# Reshaping an antibody interface against a bacterial excisionase

The surface this antibody covers on its target, a bacterial excisionase, centres on a helix bearing two arginines and a serine. A loop with exposed backbone follows the helix, and nearby strands contribute hydrophobic side chains and a lysine. The binder is an Fv, a pair of heavy and light variable domains. All structures and binding outcomes here are computed by a model, not measured.

Target sequence: MLEWVTIQKLAGESGYTVAALRAKISRGDFIEGYHWRKSRDGRVQFKIEAYNEWVSGERLELKSVATA

Starting design: VH: QVQLVQSGAEVKKPGASVKVSCKASGYTSLGYEIHWVRQAPGQGLEWMGTIVMITGATNYAQKFQGRVSMTRDTSTSTVYMELSSLRYEDTAVYYCARKRLFNIGASGSGDPPYEIYWGQGTLVTVSS VL: QSVLTQPASVSGSPGQSITISCTGTSSDEVDIDLVSWYQQHPGKAPKLMIYEVSKRPSGVSSRFSGSKSGNTASLTISGLQAEDEADYYCFSFLRDLTWVFGGGTKLTVL

In silico complex, binder last:
């Protein structure tokens, strides 16, 4: 089971459009280095677990993401 | 309230490197990213890259890949932008800009996605 | 050359409306639905005027409006005033989520 998926796969599984997910990144909903990153070939990849946490309403500041 | 204070102007020779700092002050969380945008004299705005305070993740414009490095010190709320192998065309004002993160679709705080604070700019002059 | 193309300059008289265009080279490269507009007066940092094509931040005059058609975003300033004289930049994201600014447009109020 993959832990990271392309933005296209996440859109297909979540029911959001790719455009909606890109707008959420632009608004600061998803954090680079936690929810998403670029793979070596430059494609945007989402961590499925982090996306699910976002759906559940967990605030990142409350989770203390700063694990130095 | 939130202020971004950048380090002072620099004069460098071609081939050298420059490191510009940007310190956030005021009551701020680490829920932000810092963008670097430069503007050569009489020219337009040019995005260089971003660094996320909490994760340290960086994203660089292709033009600067290999010459730019962004780092941060979360204990002092300071970011650094280092540009190496300087050329005359790197003469510009360098701005840092803070963009808020942690919009939480389920959170009641839904901060506006457009909240951006700019530093005062740092003039870097590359001359022999 | 930027992937977002703007006219180099536009002008208008006080009280008129003007429109500044911002055209992407390809919909596959530039996200026209996420275009923002920045105003910059000489010696000052840019100020956000419009985001996501047509949304106006709190505190920005309703004289500023945005729209899009096809692969072109437009900034319209109605009721031109002398203080509107500035440089205007469109801005958006590439597919890989890097930022891009247009080349800028100098607005002169005559």
């Amino acid at each position: 089971m993959l832990e990271w998926v392309t933005i296209q796969k996440l859109a297909g599984e979540s029911g959001y459009t790719v455009a909606a997910l890109r707008a959420k990144i632009s608004r600061g909903d998803f954090i680079e280095g936690y929810h998403w990153r670029k793979s070596r070939d430059g494609r945007v990849q989402f961590k499925i677990e982090a996306y699910n946490e976002w759906v559940s309403g967990e605030r990142l500041e409350l989770k203390s993401v700063a694990t130095a | 309230q939130v202020q971004l204070v950048q380090s002072g102007a620099e004069v460098k020779k071609p081939g050298a490197s420059v490191k510009v700092s940007c310190k956030a002050s005021g009551y701020t969380s680490l829920g932000y990213e810092i963008h670097w945008v430069r503007q050569a004299p009489g020219q337009g705005l040019e995005w260089m890259g971003t660094i996320v305070m909490i994760t340290g993740a960086t994203n660089y414009a292709q033009k600067f890949q290999g010459r730019v490095s962004m780092t941060r010190d979360t204990s002092t709320s300071t970011v650094y932008m280092e540009l190496s192998s300087l050329r005359y065309e790197d003469t510009a004002v360098y701005y840092c800009a803070r963009k808020r993160l942690f919009n939480i679709g389920a959170s009641g705080s839904g901060d506006p996605p457009y909240e951006i604070y700019w530093g005062q700019g740092t003039l870097v002059t590359v001359s022999s | 050359q930027s992937v977002l193309t703007q006219p180099a300059s536009v002008s208008g008289s006080p009280g008129q409306s003007i429109t500044i265009s911002c055209t992407g080279t390809s919909s596959d490269e530039v996200d026209i639905d996420l275009v923002s507009w920045y105003q910059q007066h000489p010696g000052k940092a840019p100020k956000l005027m419009i985001y996501e094509v047509s949304k106006r931040p709190s505190g920005v005059s309703s004289r500023f409006s945005g729209s899009k058609s096809g692969n072109t975003a437009s900034l319209t300033i109605s009721g031109l005033q002398a203080e509107d004289e500035a440089d205007y930049y469109c801005f958006s994201f590439l597919r890989d989520l890097t930022w891009v600014f247009g080349g800028g447009t100098k607005l002169t109020v005559l």

The prefixes H: and L: mark the binder's heavy and light chains, and residues without a prefix belong to the target. Numbering is sequential along each chain.

At the start, L:Asp31 and L:Glu52 form salt bridges with Arg22 and Arg27, respectively, while L:Leu97 rests against Ile25, Trp36 and Val44. The heavy chain's binding loops CDR-H2 and CDR-H3 follow the target from Ser26 to Gly33. Each trial modifies the working design, the best so far, and is judged against it.

## Trial 1: H:Asn103Gly

H:Asn103 in CDR-H3, which only grazes Gly28 and Asp29, becomes glycine. Predicted affinity increases, and the substitution enters the working design.

The glycine just brushes Leu60, and neighbouring H:Ile104 loses its contact with Arg59, so contacts do not explain the gain. Glycine may allow a backbone shape that suits this loop.

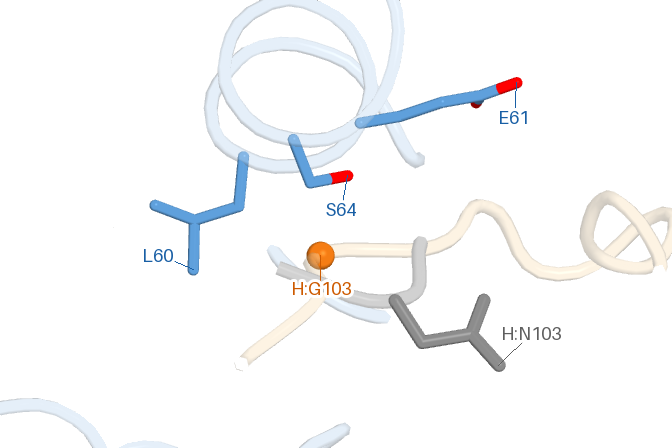
H:Asn103Gly near Leu60, Glu61 and Ser64, with the old binder overlaid on the new pose (old residue gray, new orange, target blue). Only one of the repeated predictions is pictured each time, with dashes for its possible hydrogen bonds; the text counts only contacts that most of the models share.

## Trial 2: H:Lys99Val

Valine replaces H:Lys99, a CDR-H3 residue that hydrogen-bonds to the backbone of Ser26. Computed binding goes down sharply, so lysine stays.

The variant cannot be placed reliably on the target. Valine is short and has no side-chain donor, which makes loss of that bond a plausible cause.

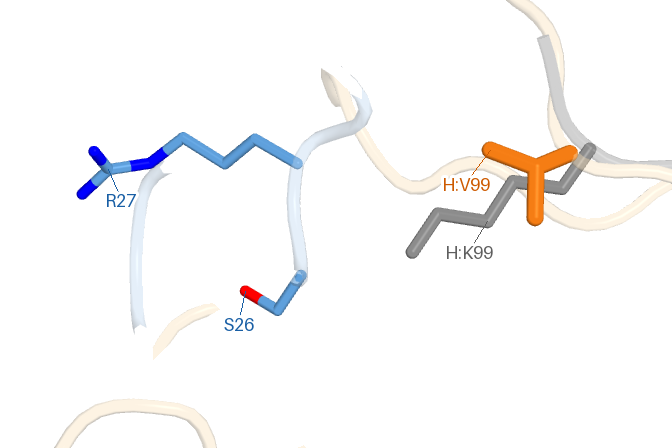
H:Lys99Val overlaid on the earlier pose, beside Ser26 and Arg27.

## Trial 3: H:Thr55Ser and H:Gly105Asn

In CDR-H2, H:Thr55 hydrogen-bonds to the Glu32 backbone and lies against Gly33; in CDR-H3, H:Gly105 skims Glu61. With serine and asparagine in their places, predicted affinity decreases greatly, and neither is kept.

Both new residues retain the old contacts, although L:Trp99 no longer leans on Ser26. Such modest differences leave the size of the drop unexplained.

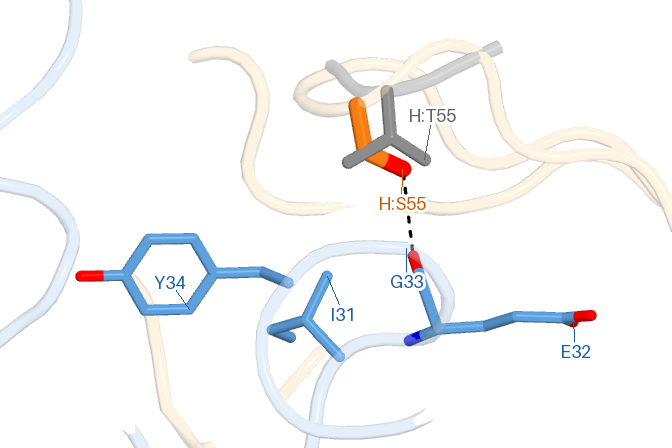
H:Thr55Ser beside Ile31, Glu32, Gly33 and Tyr34.

## Trial 4: H:Thr55Phe and H:Thr58Tyr

Aromatic rings replace both H:Thr55, with its bond to Glu32, and H:Thr58, which scarcely reaches that residue. The result is a large decrease in predicted affinity, and both threonines remain.

No dependable pose emerges. Phenylalanine lacks threonine's hydroxyl, and either ring could crowd the target loop.

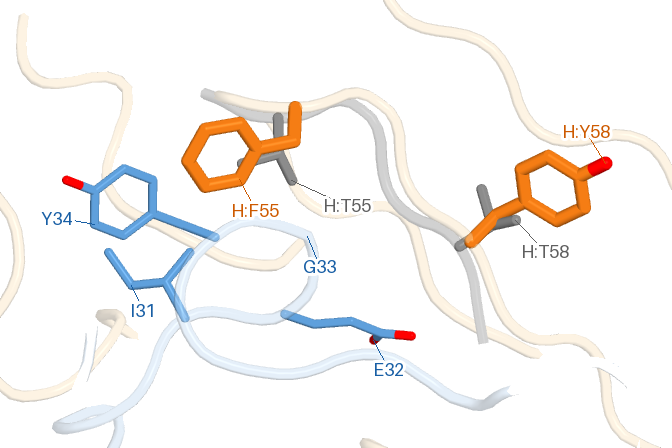
H:Thr55Phe and H:Thr58Tyr overlaid on the earlier pose, along Ile31 to Tyr34.

## Trial 5: L:Phe93Arg and L:Leu94Asn

Within CDR-L3, L:Phe93 covers Arg22, Ile25 and Ser26, while the backbone of L:Leu94 hydrogen-bonds to Arg22. Substituting arginine and asparagine sends computed binding down, and the pair is dropped.

L:Arg93 trades the ring's packing for a hydrogen bond to Ser26, which L:Leu34 now also contacts. L:Asn94 preserves the backbone bond. Lost packing or added positive charge near Arg22 may be responsible, though the substitutions are not tested apart.

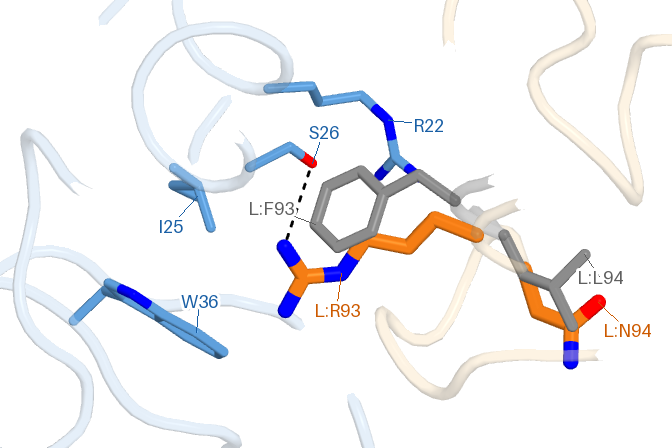
L:Phe93Arg and L:Leu94Asn with Arg22, Ile25, Ser26 and Trp36.

## Trial 6: L:Leu34Trp and L:Phe93Tyr

L:Leu34, in CDR-L1 against Ala23, grows to tryptophan, and L:Phe93 gains a hydroxyl where it meets Arg22, Ile25 and Ser26. Predicted affinity decreases steeply, leaving the working design as it is.

The modelled complex is too uncertain to assign contacts. Both substitutions add bulk against the same helix, where room may be limited.

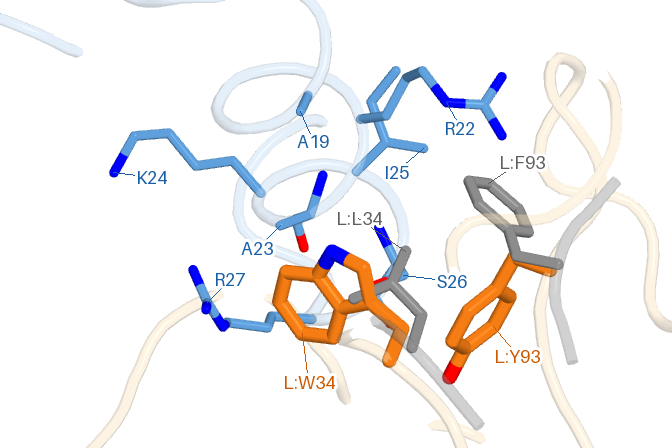
L:Leu34Trp and L:Phe93Tyr overlaid on the earlier pose, facing Ala19 and Arg22 to Arg27.

## Trial 7: L:Arg95Tyr and L:Asp96Phe

Two CDR-L3 residues become aromatic: L:Arg95, whose backbone hydrogen-bonds to Arg22, and L:Asp96, whose backbone bonds to Lys38. Computed binding goes far down, and the charged pair stays.

There is no trustworthy pose to inspect. Backbone bonds depend on loop shape, which the rings may disturb, and removing a negative charge near Lys38 could also matter.

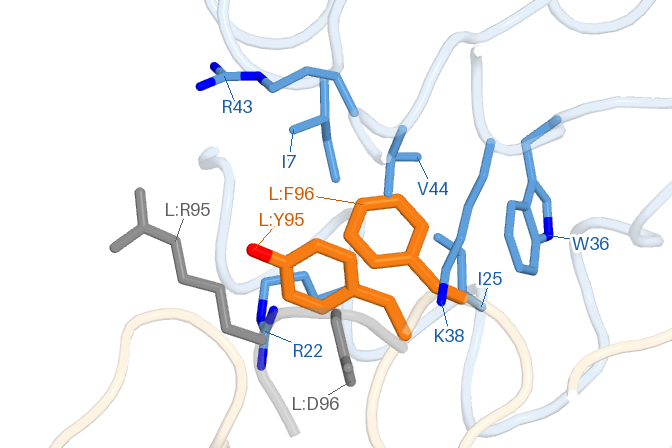
L:Arg95Tyr and L:Asp96Phe overlaid on the earlier pose, near Arg22, Trp36, Lys38 and Arg43.

## Trial 8: H:Ser29Pro and H:Leu101Ile

Proline replaces H:Ser29, a CDR-H1 residue with no consistent target contact, and isoleucine replaces H:Leu101, which sits against Gly28 and Ile31. Predicted affinity decreases, so both are set aside.

The proline stays clear of the target and the isoleucine keeps leucine's partners, but L:Arg95 now lies close to Arg22. Repulsion between these arginines might contribute, as might altered loop geometry from either substitution.

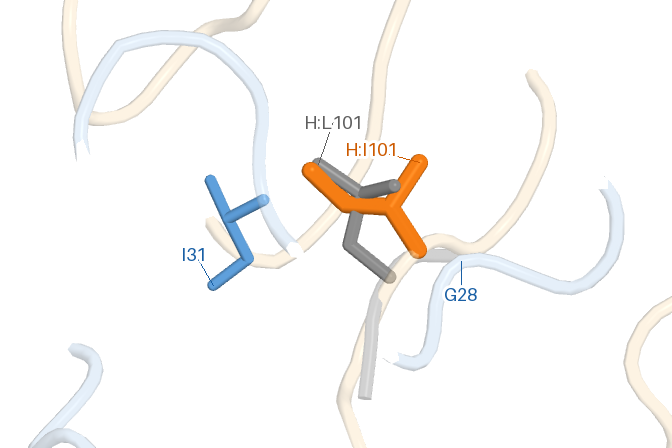
H:Leu101Ile beside Gly28 and Ile31.

## Trial 9: H:Lys99Gln

H:Lys99, the donor to the Ser26 backbone, changes to glutamine. Computed binding goes down heavily, and lysine is retained.

The variant's placement is unresolved. Glutamine can donate hydrogen bonds but is shorter and neutral. Taken with valine, this suggests that lysine's reach or charge matters.

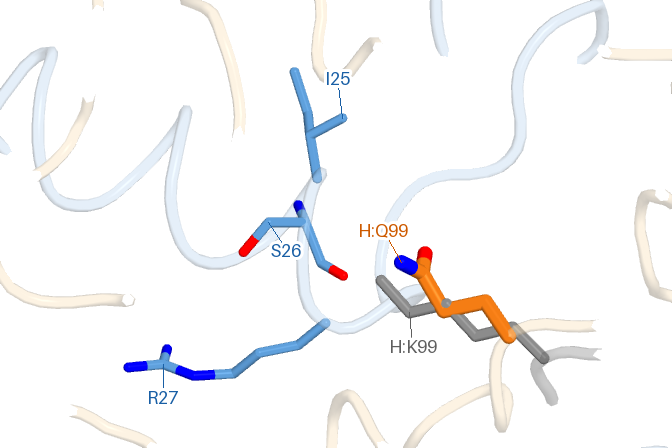
H:Lys99Gln overlaid on the earlier pose, near Ile25, Ser26 and Arg27.

## Trial 10: H:Gly31Leu and L:Trp99Tyr

H:Gly31 in CDR-H1 makes no lasting contact, whereas L:Trp99 in CDR-L3 leans on Ser26. When they become leucine and tyrosine, computed binding goes up, and the working design takes both.

The binder shifts on the target. H:Leu31 now meets Leu60 and Glu61, while L:Tyr99 has no regular partner. The gain could come from the new packing, from room freed by the smaller ring, or from both.

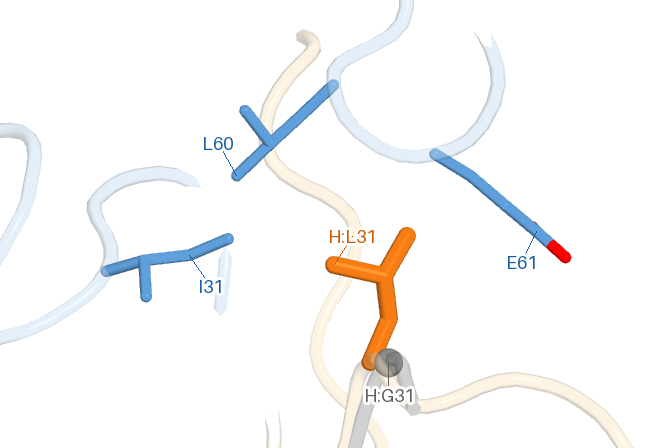
H:Gly31Leu with the target's Ile31, Leu60 and Glu61.

## Trial 11: L:Asp31Glu and L:Leu97Tyr

L:Asp31, which lies against Arg22 and forms a salt bridge with it, lengthens to glutamate. L:Leu97, on the patch of Ile25, Trp36 and Val44, becomes tyrosine. Predicted affinity is essentially unchanged, and neither is adopted.

Glutamate keeps the salt bridge without the packing, and tyrosine exchanges Trp36 for Arg22 and Lys38. Elsewhere, L:Tyr99 bonds to Ser26, and Arg27 packs against L:Glu52 instead of H:Pro113. Gains and losses may roughly cancel.

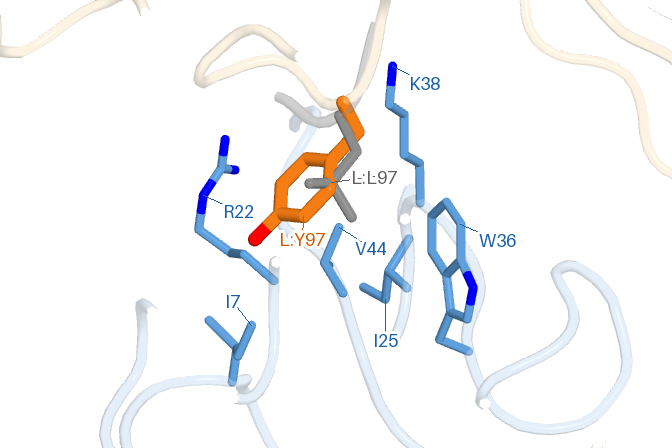
L:Leu97Tyr among Arg22, Ile25, Trp36, Lys38 and Val44.

## Trial 12: H:Val52Lys and L:Asp31Tyr

Lysine replaces H:Val52, a CDR-H2 residue in glancing contact with Ile31 and Glu32, and tyrosine replaces L:Asp31, the salt-bridge partner of Arg22. A steep decrease in predicted affinity follows, and the pair is discarded.

No convincing complex is predicted. Tyrosine cannot supply the salt bridge, and lysine may fit poorly in valine's space; either could account for the loss.

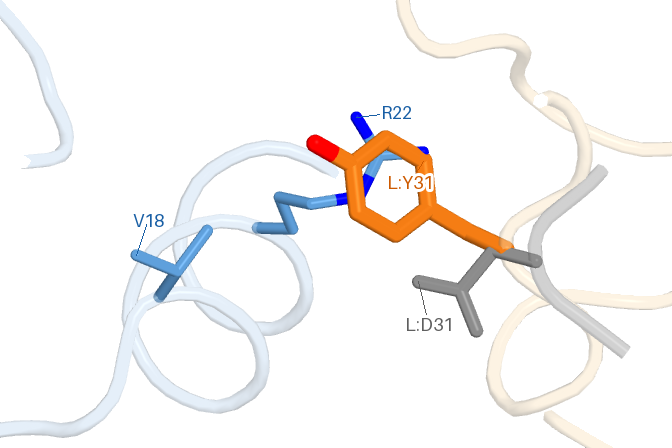
L:Asp31Tyr overlaid on the earlier pose, near Val18 and Arg22.

## Trial 13: H:Lys99Met and H:Gly105Arg

H:Lys99, bonded to the Ser26 backbone, becomes methionine, while H:Gly105, now just reaching Trp54, becomes arginine. Computed binding goes down by a wide margin, so neither carries forward.

Methionine finds no stable contact, and arginine lies against Arg27. H:Arg100 engages Ile25, Ser26 and Gly28, but H:Leu101 leaves Gly28 and Ile31, and H:Leu31 leaves Leu60. Losing lysine's amino group may reorganize CDR-H3, although the added arginine could too.

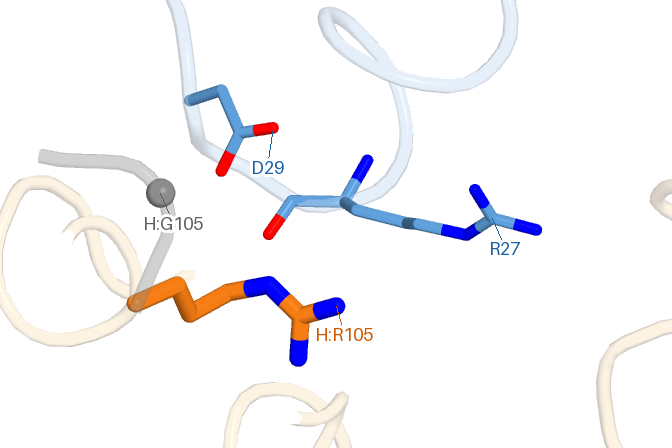
H:Gly105Arg near Arg27 and Asp29, with the old binder overlaid on the new pose.

## Trial 14: H:Gly103Leu

Leucine replaces H:Gly103, which by now shares a backbone-to-backbone hydrogen bond with Gly28. Predicted affinity decreases, and glycine stays.

Leucine nestles against Ile31, Leu60 and Leu62, and L:Glu52 gains packing with Arg27. However, the backbone bond disappears, H:Leu31 loses Leu60 and Glu61, and L:Phe93 loses Ser26. Since glycine outperforms both asparagine and leucine, a side chain here probably hinders the loop's fit.

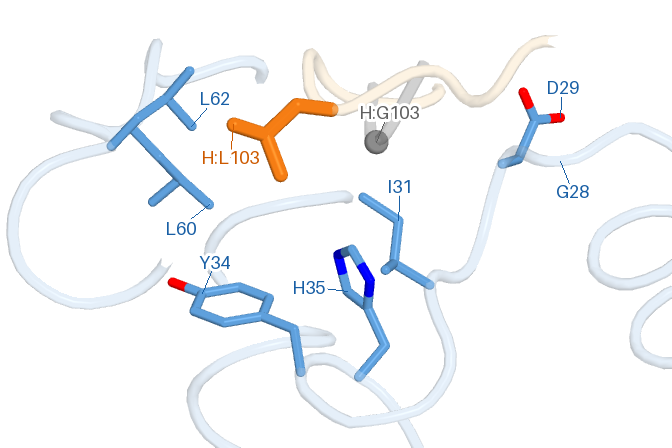
H:Gly103Leu among Gly28, Asp29, Ile31, Leu60 and Leu62.

## Trial 15: H:Gly105Pro and L:Phe93Leu

H:Gly105, at the fringe of Trp54, changes to proline, and L:Phe93, over Arg22, Ile25 and Ser26, shrinks to leucine. Together they increase predicted affinity and join the working design.

Proline packs against Trp54, while L:Leu93 contacts Arg22 and hydrogen-bonds to it through its own backbone. H:Leu31 lets go of Leu60. Proline often sits well on aromatic rings and may stiffen the loop, and leucine may let CDR-L3 approach Arg22, but their contributions cannot be separated.

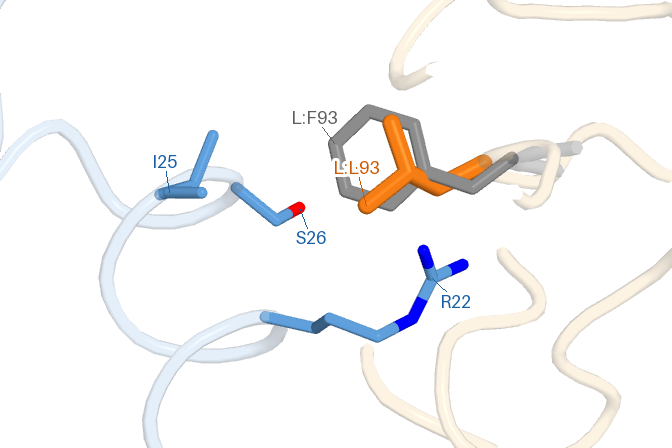
L:Phe93Leu beside Arg22, Ile25 and Ser26.

## Trial 16: H:Ala106Ser and L:Arg95Glu

H:Ala106 and L:Arg95 use their backbones to hydrogen-bond to Asp29 and Arg22, respectively. With serine and glutamate substituted, computed binding holds about level, and the working design stands.

Both backbone bonds persist, serine adds a bond to Asp29, and L:Leu97 reaches Arg22. An extra hydrogen bond may yield little when it merely replaces bonds to water.

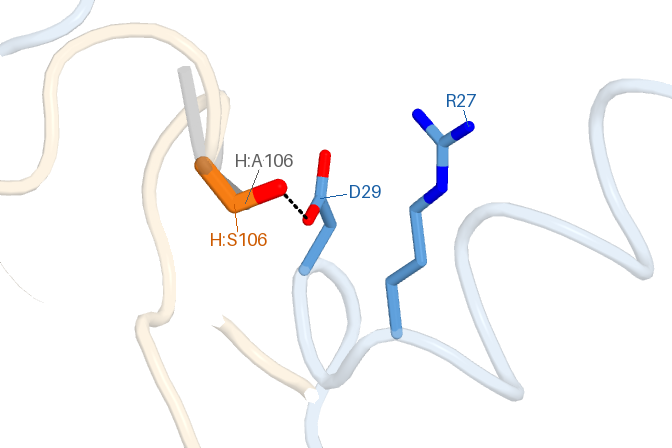
H:Ala106Ser beside Arg27 and Asp29.

## Trial 17: H:Lys99Arg and H:Leu101Ala

Arginine takes the place of H:Lys99 at the Ser26 backbone, and H:Leu101, against Gly28 and Ile31, is trimmed to alanine. Predicted affinity decreases sharply, and both are rejected.

The pose moves, leaving arginine only brushing Ser26 and alanine without a steady partner. H:Phe102 picks up Ile31, but H:Asn59 loses Glu32, and the backbone bonds from H:Gly103 to Asp29 and H:Ile104 to Trp54 break. Positive charge alone may be insufficient at H:99, though the missing leucine could equally be responsible.

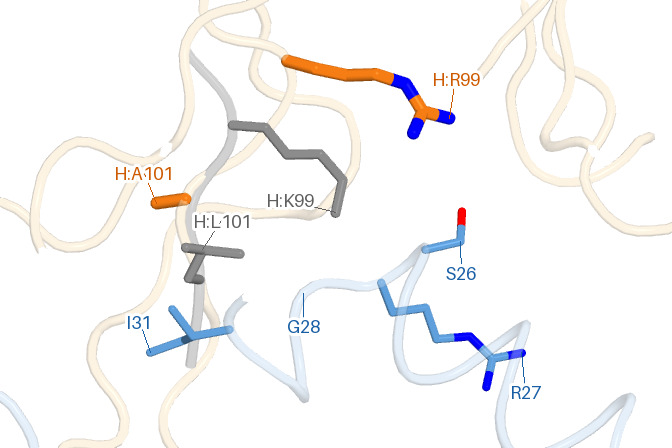
H:Lys99Arg and H:Leu101Ala with Ser26, Arg27, Gly28 and Ile31.

## The resulting design

The best design comes from trial 15 and carries H:Gly31Leu, H:Asn103Gly, H:Gly105Pro, L:Phe93Leu and L:Trp99Tyr. Its predicted affinity is far above that of the start, and its interface is modelled with confidence.

Final sequence: VH: QVQLVQSGAEVKKPGASVKVSCKASGYTSLLYEIHWVRQAPGQGLEWMGTIVMITGATNYAQKFQGRVSMTRDTSTSTVYMELSSLRYEDTAVYYCARKRLFGIPASGSGDPPYEIYWGQGTLVTVSS VL: QSVLTQPASVSGSPGQSITISCTGTSSDEVDIDLVSWYQQHPGKAPKLMIYEVSKRPSGVSSRFSGSKSGNTASLTISGLQAEDEADYYCFSLLRDLTYVFGGGTKLTVL

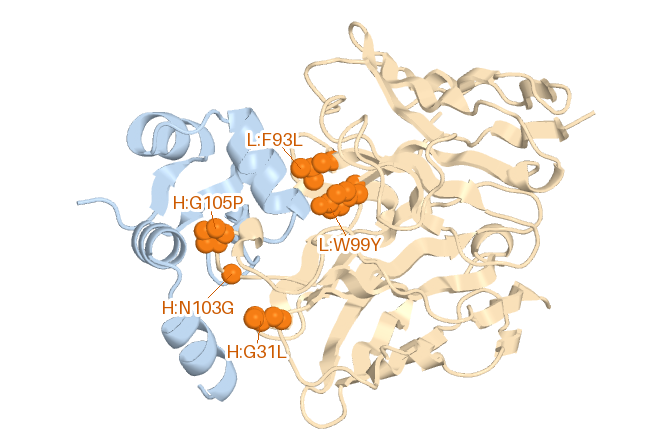
The whole final complex, with the target pale blue, the binder pale orange and the side chains that differ from the start as orange spheres.

## What this target wants from a binder

Along the central helix, the predictions favor lysine at H:99 to reach the Ser26 backbone. Valine and glutamine each greatly lower computed binding, as do pairs containing methionine or arginine. The favored design also places acidic side chains at L:31 and L:52, opposite Arg22 and Arg27, and leucines at L:34, L:93 and L:97 against the helix and adjoining hydrophobic patch.

Over the following loop, the predictions favor glycine at H:103, within a CDR-H3 stretch whose backbone bonds to Gly28 and Asp29. Paired substitutions give less direct support for leucine at H:101 against Gly28 and Ile31, threonine at H:55 by Glu32, proline at H:105 on Trp54, and leucine at H:31, which ends up against Arg59.

The predictions discourage a side chain at H:103 and, more tentatively, extra aromatic bulk at H:55, L:34 or L:95 and L:96, arginine at L:93, and loss of the acid at L:31. Added contacts alone do not assure higher predicted affinity, particularly when they displace backbone hydrogen bonds.